Designing a nanobody against ribosome-binding factor A

The target is ribosome-binding factor A from Eggerthellaceae: MKKTNRKVDEQAKVEISNILMFEVSDPRLQFVTITGCKVSFDRAYAEVFYTTTPDNYADAEIALGKAKGHIRSVMARNLDWKKAPELRFRLDETIDNAVRIENQIESERERFGYDSEESEEGEL

The starting nanobody, numbered sequentially along its chain: EVQLVESGGGLVQPGGSLRLSCAASGRIYITLSEAWYRQAPGKGRELVAGIPLQELPAYADSVKGRFTISRDNAKNTLYLQMNSLRPEDTAVYYCVALVLVPRGGSSSGPVLELYWGQGTLVTVSS

Modelled complex:
């Protein structure tokens, strides 16, 4: 019975993505990309994973918080569901973690002066 | 130093077709989202078509059934096939991509950045 939840999750992801593209005018949300969605079994809530450029993290969080009532209302009109779920937006940490790890490696290079000229350690 | 370069714009008669291309160059780890925008003379920029992180394209109502967005992953190129063109489709068309890229010249690692092309002019006139 796992296939039913995947279909609902995908339907919600596509709908929320479309709403962000065409139904929301806040410029802080134009560069927010939905990376995943998990809808609870009773459809009472949905975890909505997103990412954006790092300099937009704080603004995107605020803008999503302000917009989620509107997004929920549009979902209710567009989906054939008995109720629209409460939306819980979460930053997608997978991409954020990759960025943090690479920044730490680059910081160590700068501190010790190991630039691209150090061929033996930089051959990876 | 990702660069997006549009091509394929030009002058075409109403009812005609054009295919726009957007070639991406530079090192890209992940492409998260791609889209075509357009800006008609004296108007603001508007979203025409987008491919979010997955395969399902989305279109503005004004172009549905006439335009098709697609991507060639091997060539790292985004396309917009425009059929049944109308005078109101006259605009500069821009591609845009949200991508994970290496940072140049600094100690920082990969970063998610937004890139725009320079635009290609499409004129639909008889």
């Amino acid at each position: 019975m796992k296939k039913t939840n995947r279909k609902v999750d995908e339907q919600a992801k596509v709908e929320i993505s479309n709403i962000l593209m065409f139904e929301v005018s806040d410029p802080r949300l134009q560069f927010v990309t939905i990376t995943g969605c998990k809808v609870s079994f009773d459809r009472a809530y949905a975890e909505v994973f997103y990412t954006t450029t790092p300099d937009n993290y704080a603004d995107a969080e605020i803008a999503l918080g302000k917009a989620k009532g509107h997004i929920r209302s549009v979902m209710a009109r567009n989906l054939d569901w008995k109720k629209a779920p409460e939306l819980r937006f979460r930053l997608d940490e997978t991409i954020d973690n990759a960025v943090r790890i690479e920044n730490q490696i680059e910081s160590e290079r700068e501190r010790f002066g190991y630039d691209s000229e150090e061929s033996e350690e930089g051959e990876l | 130093e990702v660069q997006l370069v549009e091509s394929g714009g030009g002058l075409v008669q109403p009812g005609g077709s054009l295919r726009l291309s957007c070639a991406a160059s530079g090192r890209i780890y992940i492409t998260l989202s791609e889209a075509w925008y357009r800006q008609a003379p004296g108007k603001g920029r508007e979203l025409v078509a987008g491919i979010p992180l997955q395969e399902l394209p989305a279109y503005a109502d004004s172009v549905k059934g006439r335009f098709t967005i697609s991507r060639d992953n091997a060539k790292n190129t985004l396309y917009l096939q425009m059929n049944s063109l109308r005078p109101e489709d006259t605009a500069v068309y821009y591609c845009v991509a949200l991508v994970l890229v290496p940072r140049g010249g600094s100690s920082s690692g990969p970063v998610l950045e937004l890139y725009w092309g320079q635009g290609t002019l499409v004129t639909v006139s008889s």

All structures and binding outcomes here are computer predictions, not measurements.

Q: What happens to predicted binding with Leu56→Ile + Pro110→Lys + Val111→Thr?

A: It improves, making this candidate the running best. The contacts don't explain why: packing against target Val14, Val99 and Pro54 fades, and binder Gln54 loses its hydrogen bond to target Lys13.

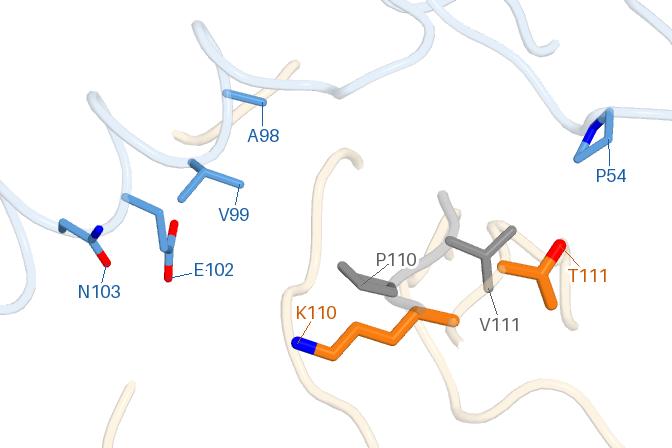
Pro110→Lys + Val111→Thr near target Pro54, Val99 and Glu102, with old side chains gray, new ones orange and target residues blue. These views use one predicted model apiece and draw its polar contacts as dashes; the text counts only contacts that most of the models share.

Q: How does Leu98→Ala + Thr111→Leu + Glu113→His fare?

A: Predicted binding is greatly impaired, and no reliable pose emerges. Binder Leu98 had grazed target Phe31, Thr33 and Thr53, so alanine may remove useful hydrophobic bulk, though its effect isn't isolated.

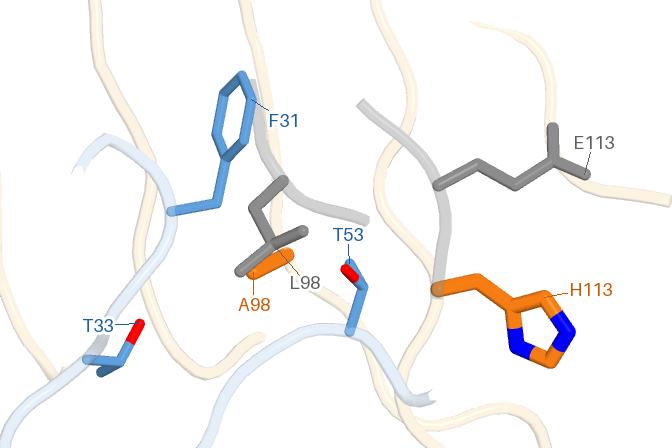
Leu98→Ala + Glu113→His with target Phe31, Thr33 and Thr53.

Q: Is modelled binding diminished by Ser33→Asn + Glu55→Leu + Leu98→Gly?

A: Yes, sharply. Asn33 hydrogen-bonds to target Thr33, but Leu55 gives up a salt bridge to target Lys13, while also removing a like charge near Glu10. Gly98 loses leucine's light contacts and may loosen CDR3.

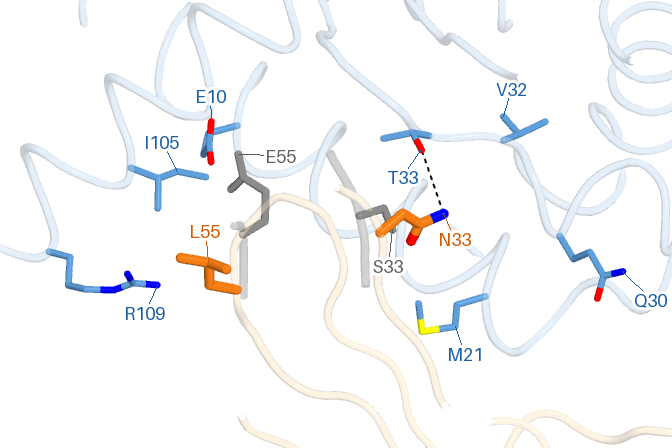
Glu55→Leu + Ser33→Asn with target Glu10, Met21 and Thr33.

Q: Assume Leu53→Arg + Ala58→Tyr + Leu112→Phe were introduced. Is binding predicted to drop?

A: Yes, it is. The nanobody docks differently, with Arg53 forming a salt bridge to target Glu15. These positions abandon target Thr35, Met21, Phe22 and Thr51, suggesting that the larger side chains together fit the earlier pose poorly.

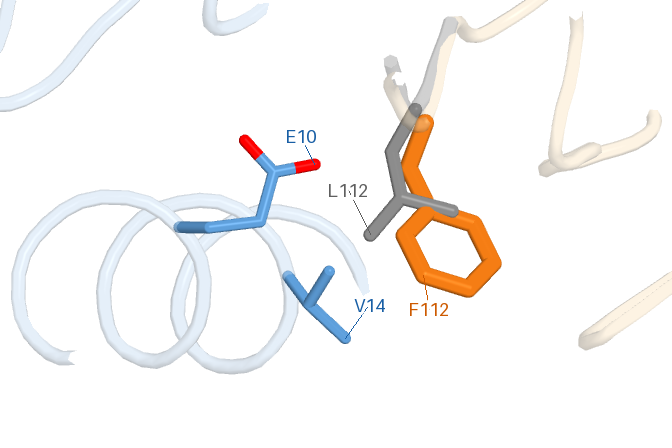
Leu112→Phe near target Glu10 and Val14, with the old binder laid onto the new pose.

Q: Does Gln54→Ile + Leu98→Gln give better predicted affinity than the running best has?

A: No, poorer. Yet Ile54 gains packing against target Lys13 and Val14, and Gln98 hydrogen-bonds to target Thr33 and the Phe31 backbone. Burying a polar amide may cost more than those bonds return.

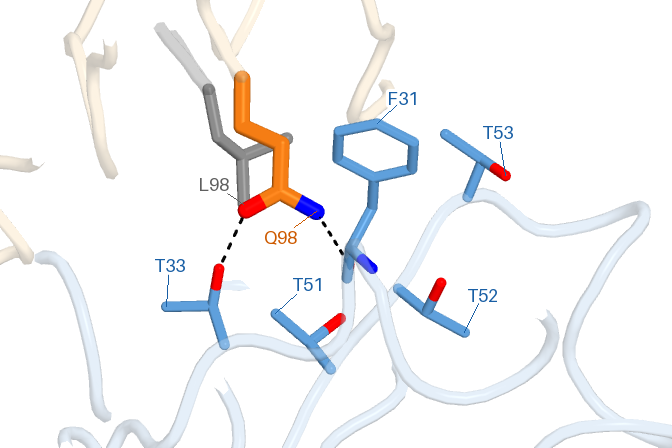
Leu98→Gln with target Phe31, Thr33 and Thr53.

Q: Is modelled binding tighter, looser or the same with Ile30→Thr + Tyr59→Asp + Val96→Ile?

A: Looser. Ile96 still meets target Phe31, but Thr30 loses isoleucine's contact with target Val99. As the pose shifts, binder Ala58 leaves target Met21 and binder Trp116 leaves Phe31, so lost hydrophobic contact is a plausible cause.

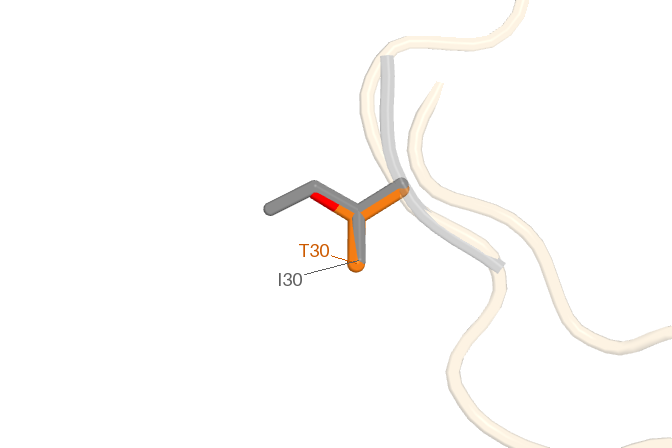
Ile30→Thr, with the old binder laid onto the new pose and no target residue close enough to draw.

Q: What happens to predicted binding with Gly50→Thr + Leu98→Glu + Leu114→Gln?

A: It gets much weaker, leaving no trustworthy pose. Binder Leu114 had rested against target Phe31, with Leu98 brushing it, and polar replacements probably suit that aromatic ring badly.

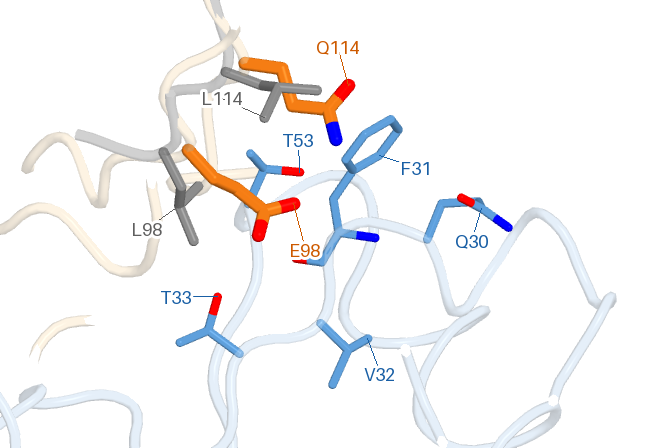
Leu98→Glu + Leu114→Gln laid onto the earlier pose, near target Phe31 and Thr33.

Q: How would you characterise Ala58→Val + Leu112→Val + Leu114→Ile?

A: Predicted binding is impaired. Val58 adds target Asn18, Val112 moves from target Thr51 to Thr52 and Thr53, and Ile114 also reaches Thr53. However, binder Tyr37 comes off target Phe31, which may outweigh those gains.

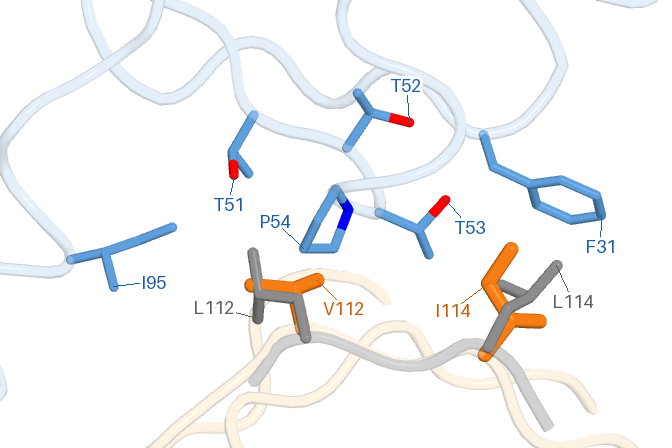
Leu112→Val + Leu114→Ile with target Phe31, Thr51, Thr52 and Thr53.

Q: Is computed binding diminished in the Pro52→Tyr + Leu114→Tyr candidate?

A: Yes, diminished. The tyrosines keep the old contacts and add target Thr33 and Thr53 respectively. Binder Tyr37 again loses target Phe31, perhaps because the bulky rings shift the pose.

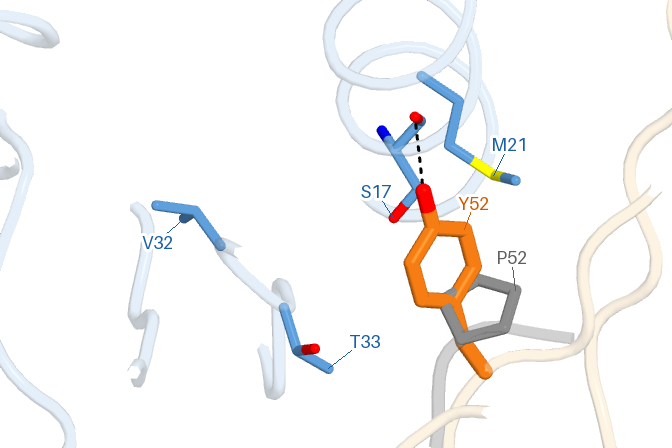
Pro52→Tyr near target Ser17, Met21 and Thr33, with the old binder laid onto the new pose.

Q: Assume Ser33→Gln + Leu112→Thr were introduced. Is binding predicted to drop?

A: No, it's predicted to rise, and this becomes the running best. The longer Gln33 reaches target Met21 and hydrogen-bonds to target Thr33. Thr112 trades packing against target Thr51 for a hydrogen bond to the Thr52 backbone. These gains apparently outweigh two lost contacts, binder Tyr37 to target Gln30 and binder Ala58 to Met21.

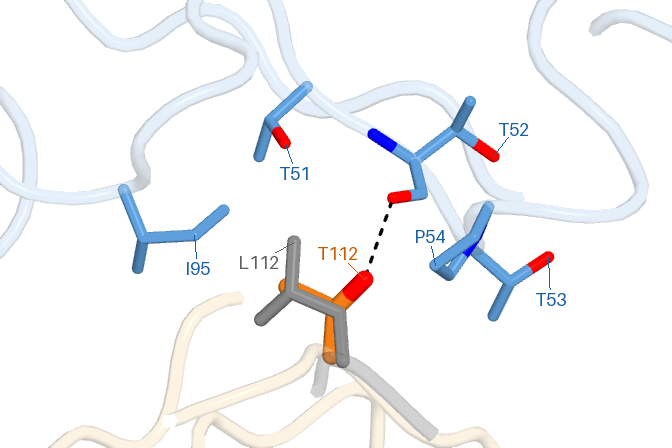
Leu112→Thr with target Thr51, Thr52 and Thr53.

Q: Does Ala58→Lys + Tyr59→Val + Val96→Tyr give better predicted affinity than the running best has?

A: No, poorer. Lys58 adds target Asn18, Val59 still only grazes target Phe22, and Tyr96 stays on target Phe31. Binder Tyr37 loses that ring, possibly crowded out by the new tyrosine.

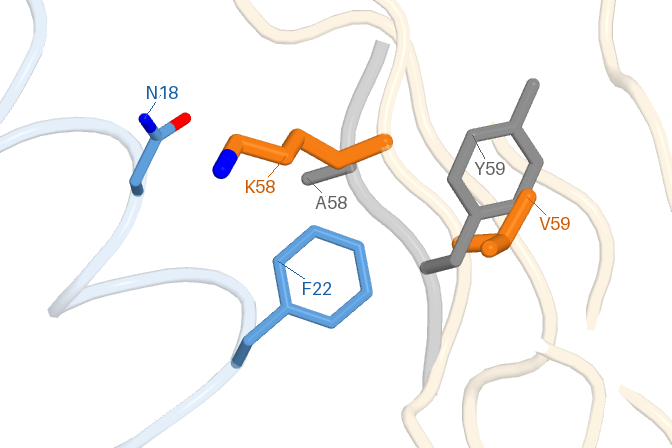
Ala58→Lys + Tyr59→Val near target Asn18 and Phe22, with the old binder laid onto the new pose.

Q: Is modelled binding tighter, looser or the same with Leu32→Asp + Val96→Ala?

A: Far looser. Asp32 gains a salt bridge to target Arg100, but binder Thr112 loses its backbone hydrogen bond to target Thr52. Burying a charge against target Thr33 may be costly, and alanine probably covers target Phe31 less well.

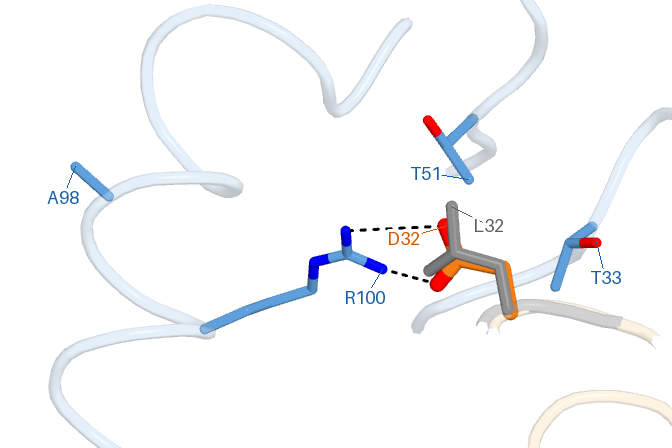
Leu32→Asp with target Thr33, Thr51 and Arg100.

Q: What happens to predicted binding with Pro52→Val + Gln54→Glu + Ala58→Leu?

A: It improves, giving a new running best. Where alanine met target Phe22, Leu58 lies along the target helix at Ser17, Asn18 and Met21. Binder Gln33 and Tyr37 gain hydrogen bonds to the target's Val32 backbone and Gln30 respectively, and binder Leu32 reaches target Thr51. Together these seem to offset fading contacts at binder positions 52 and 54.

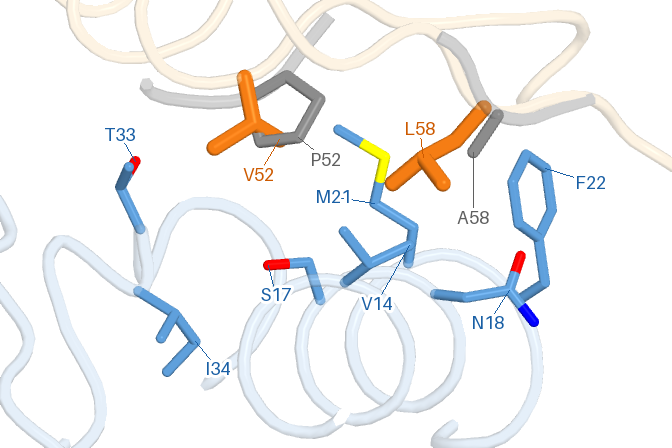
Ala58→Leu + Pro52→Val near target Ser17, Asn18 and Met21, with the old binder laid onto the new pose.

Q: How does Ile56→Val + Leu58→Phe + Ser106→Arg fare?

A: Predicted binding is roughly unchanged, so the running best stays. Phe58 adds target Val14 and Phe22, Val56 drops target Lys13, and Arg106 only skims the surface. Binder Gln33 loses its Val32 bond and binder Lys110 its packing against target Glu102, so gains and losses may cancel.

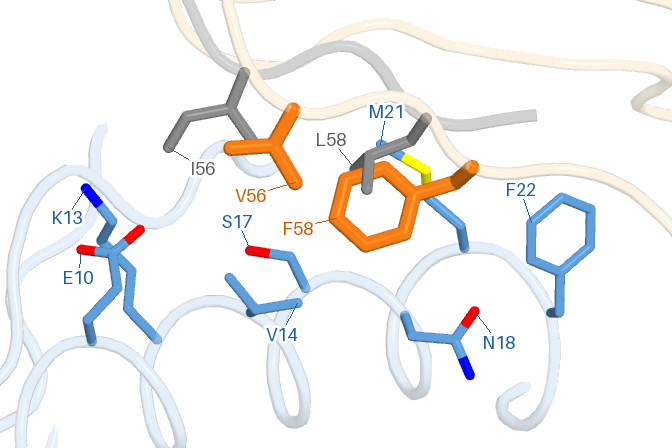
Leu58→Phe + Ile56→Val with target Lys13, Val14, Met21 and Phe22.

Q: Is computed binding diminished by Leu53→Val + Leu98→Ile + Ser108→Met?

A: Yes, diminished. Ile98 settles against target Phe31 and binder Glu54 pairs with target Lys13, albeit near the like-charged Glu10. The losses probably matter more: Val53 leaves target Thr35, Met108 lacks serine's hydrogen bond to target Glu106, and binder Gln33 loses its Val32 bond.

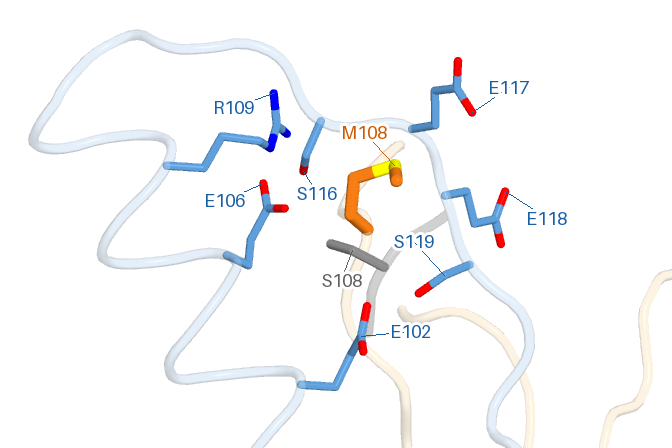
Ser108→Met with target Glu102, Glu106 and Arg109.

The best design overall, predicted to bind far better than the start, carries Ser33→Gln + Pro52→Val + Gln54→Glu + Leu56→Ile + Ala58→Leu + Pro110→Lys + Val111→Thr + Leu112→Thr.

Its sequence: EVQLVESGGGLVQPGGSLRLSCAASGRIYITLQEAWYRQAPGKGRELVAGIVLEEIPLYADSVKGRFTISRDNAKNTLYLQMNSLRPEDTAVYYCVALVLVPRGGSSSGKTTELYWGQGTLVTVSS

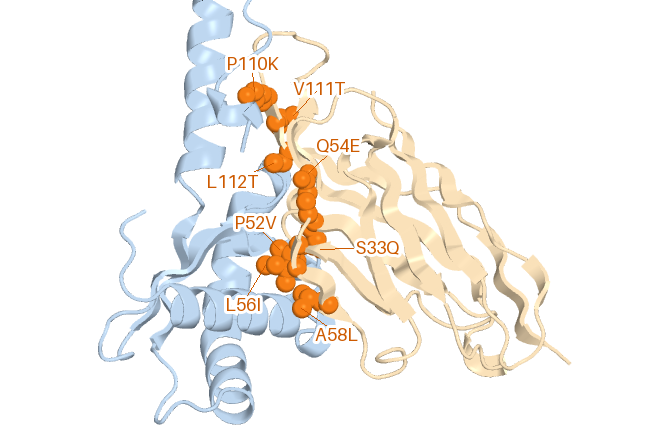
The final complex, with the target pale blue, the binder pale orange and substituted side chains as orange spheres.

The predictions favor hydrophobic cover on two target patches: binder Tyr37, Val96, Leu114 and Trp116 around Phe31, and binder Leu47, Ile56, Leu58 and Ala60 along the helix from Lys13 to Phe22. Phenylalanine also appears tolerated at 58. Binder Leu32 and Leu53 cover the target's strand threonines.

They also favor well-placed polar groups: binder Gln33 and Thr112 bonding to the target backbone, and binder Arg103, Ser108 and Lys110 meeting target Asn103, Glu106 and Glu102 respectively.

The predictions disfavor replacing binder Leu98, Val96, Leu114 or Leu53, charging position 32, or pulling Tyr37 off target Phe31, even when new contacts appear elsewhere. Because substitutions always came in groups, these preferences for individual positions remain inferences.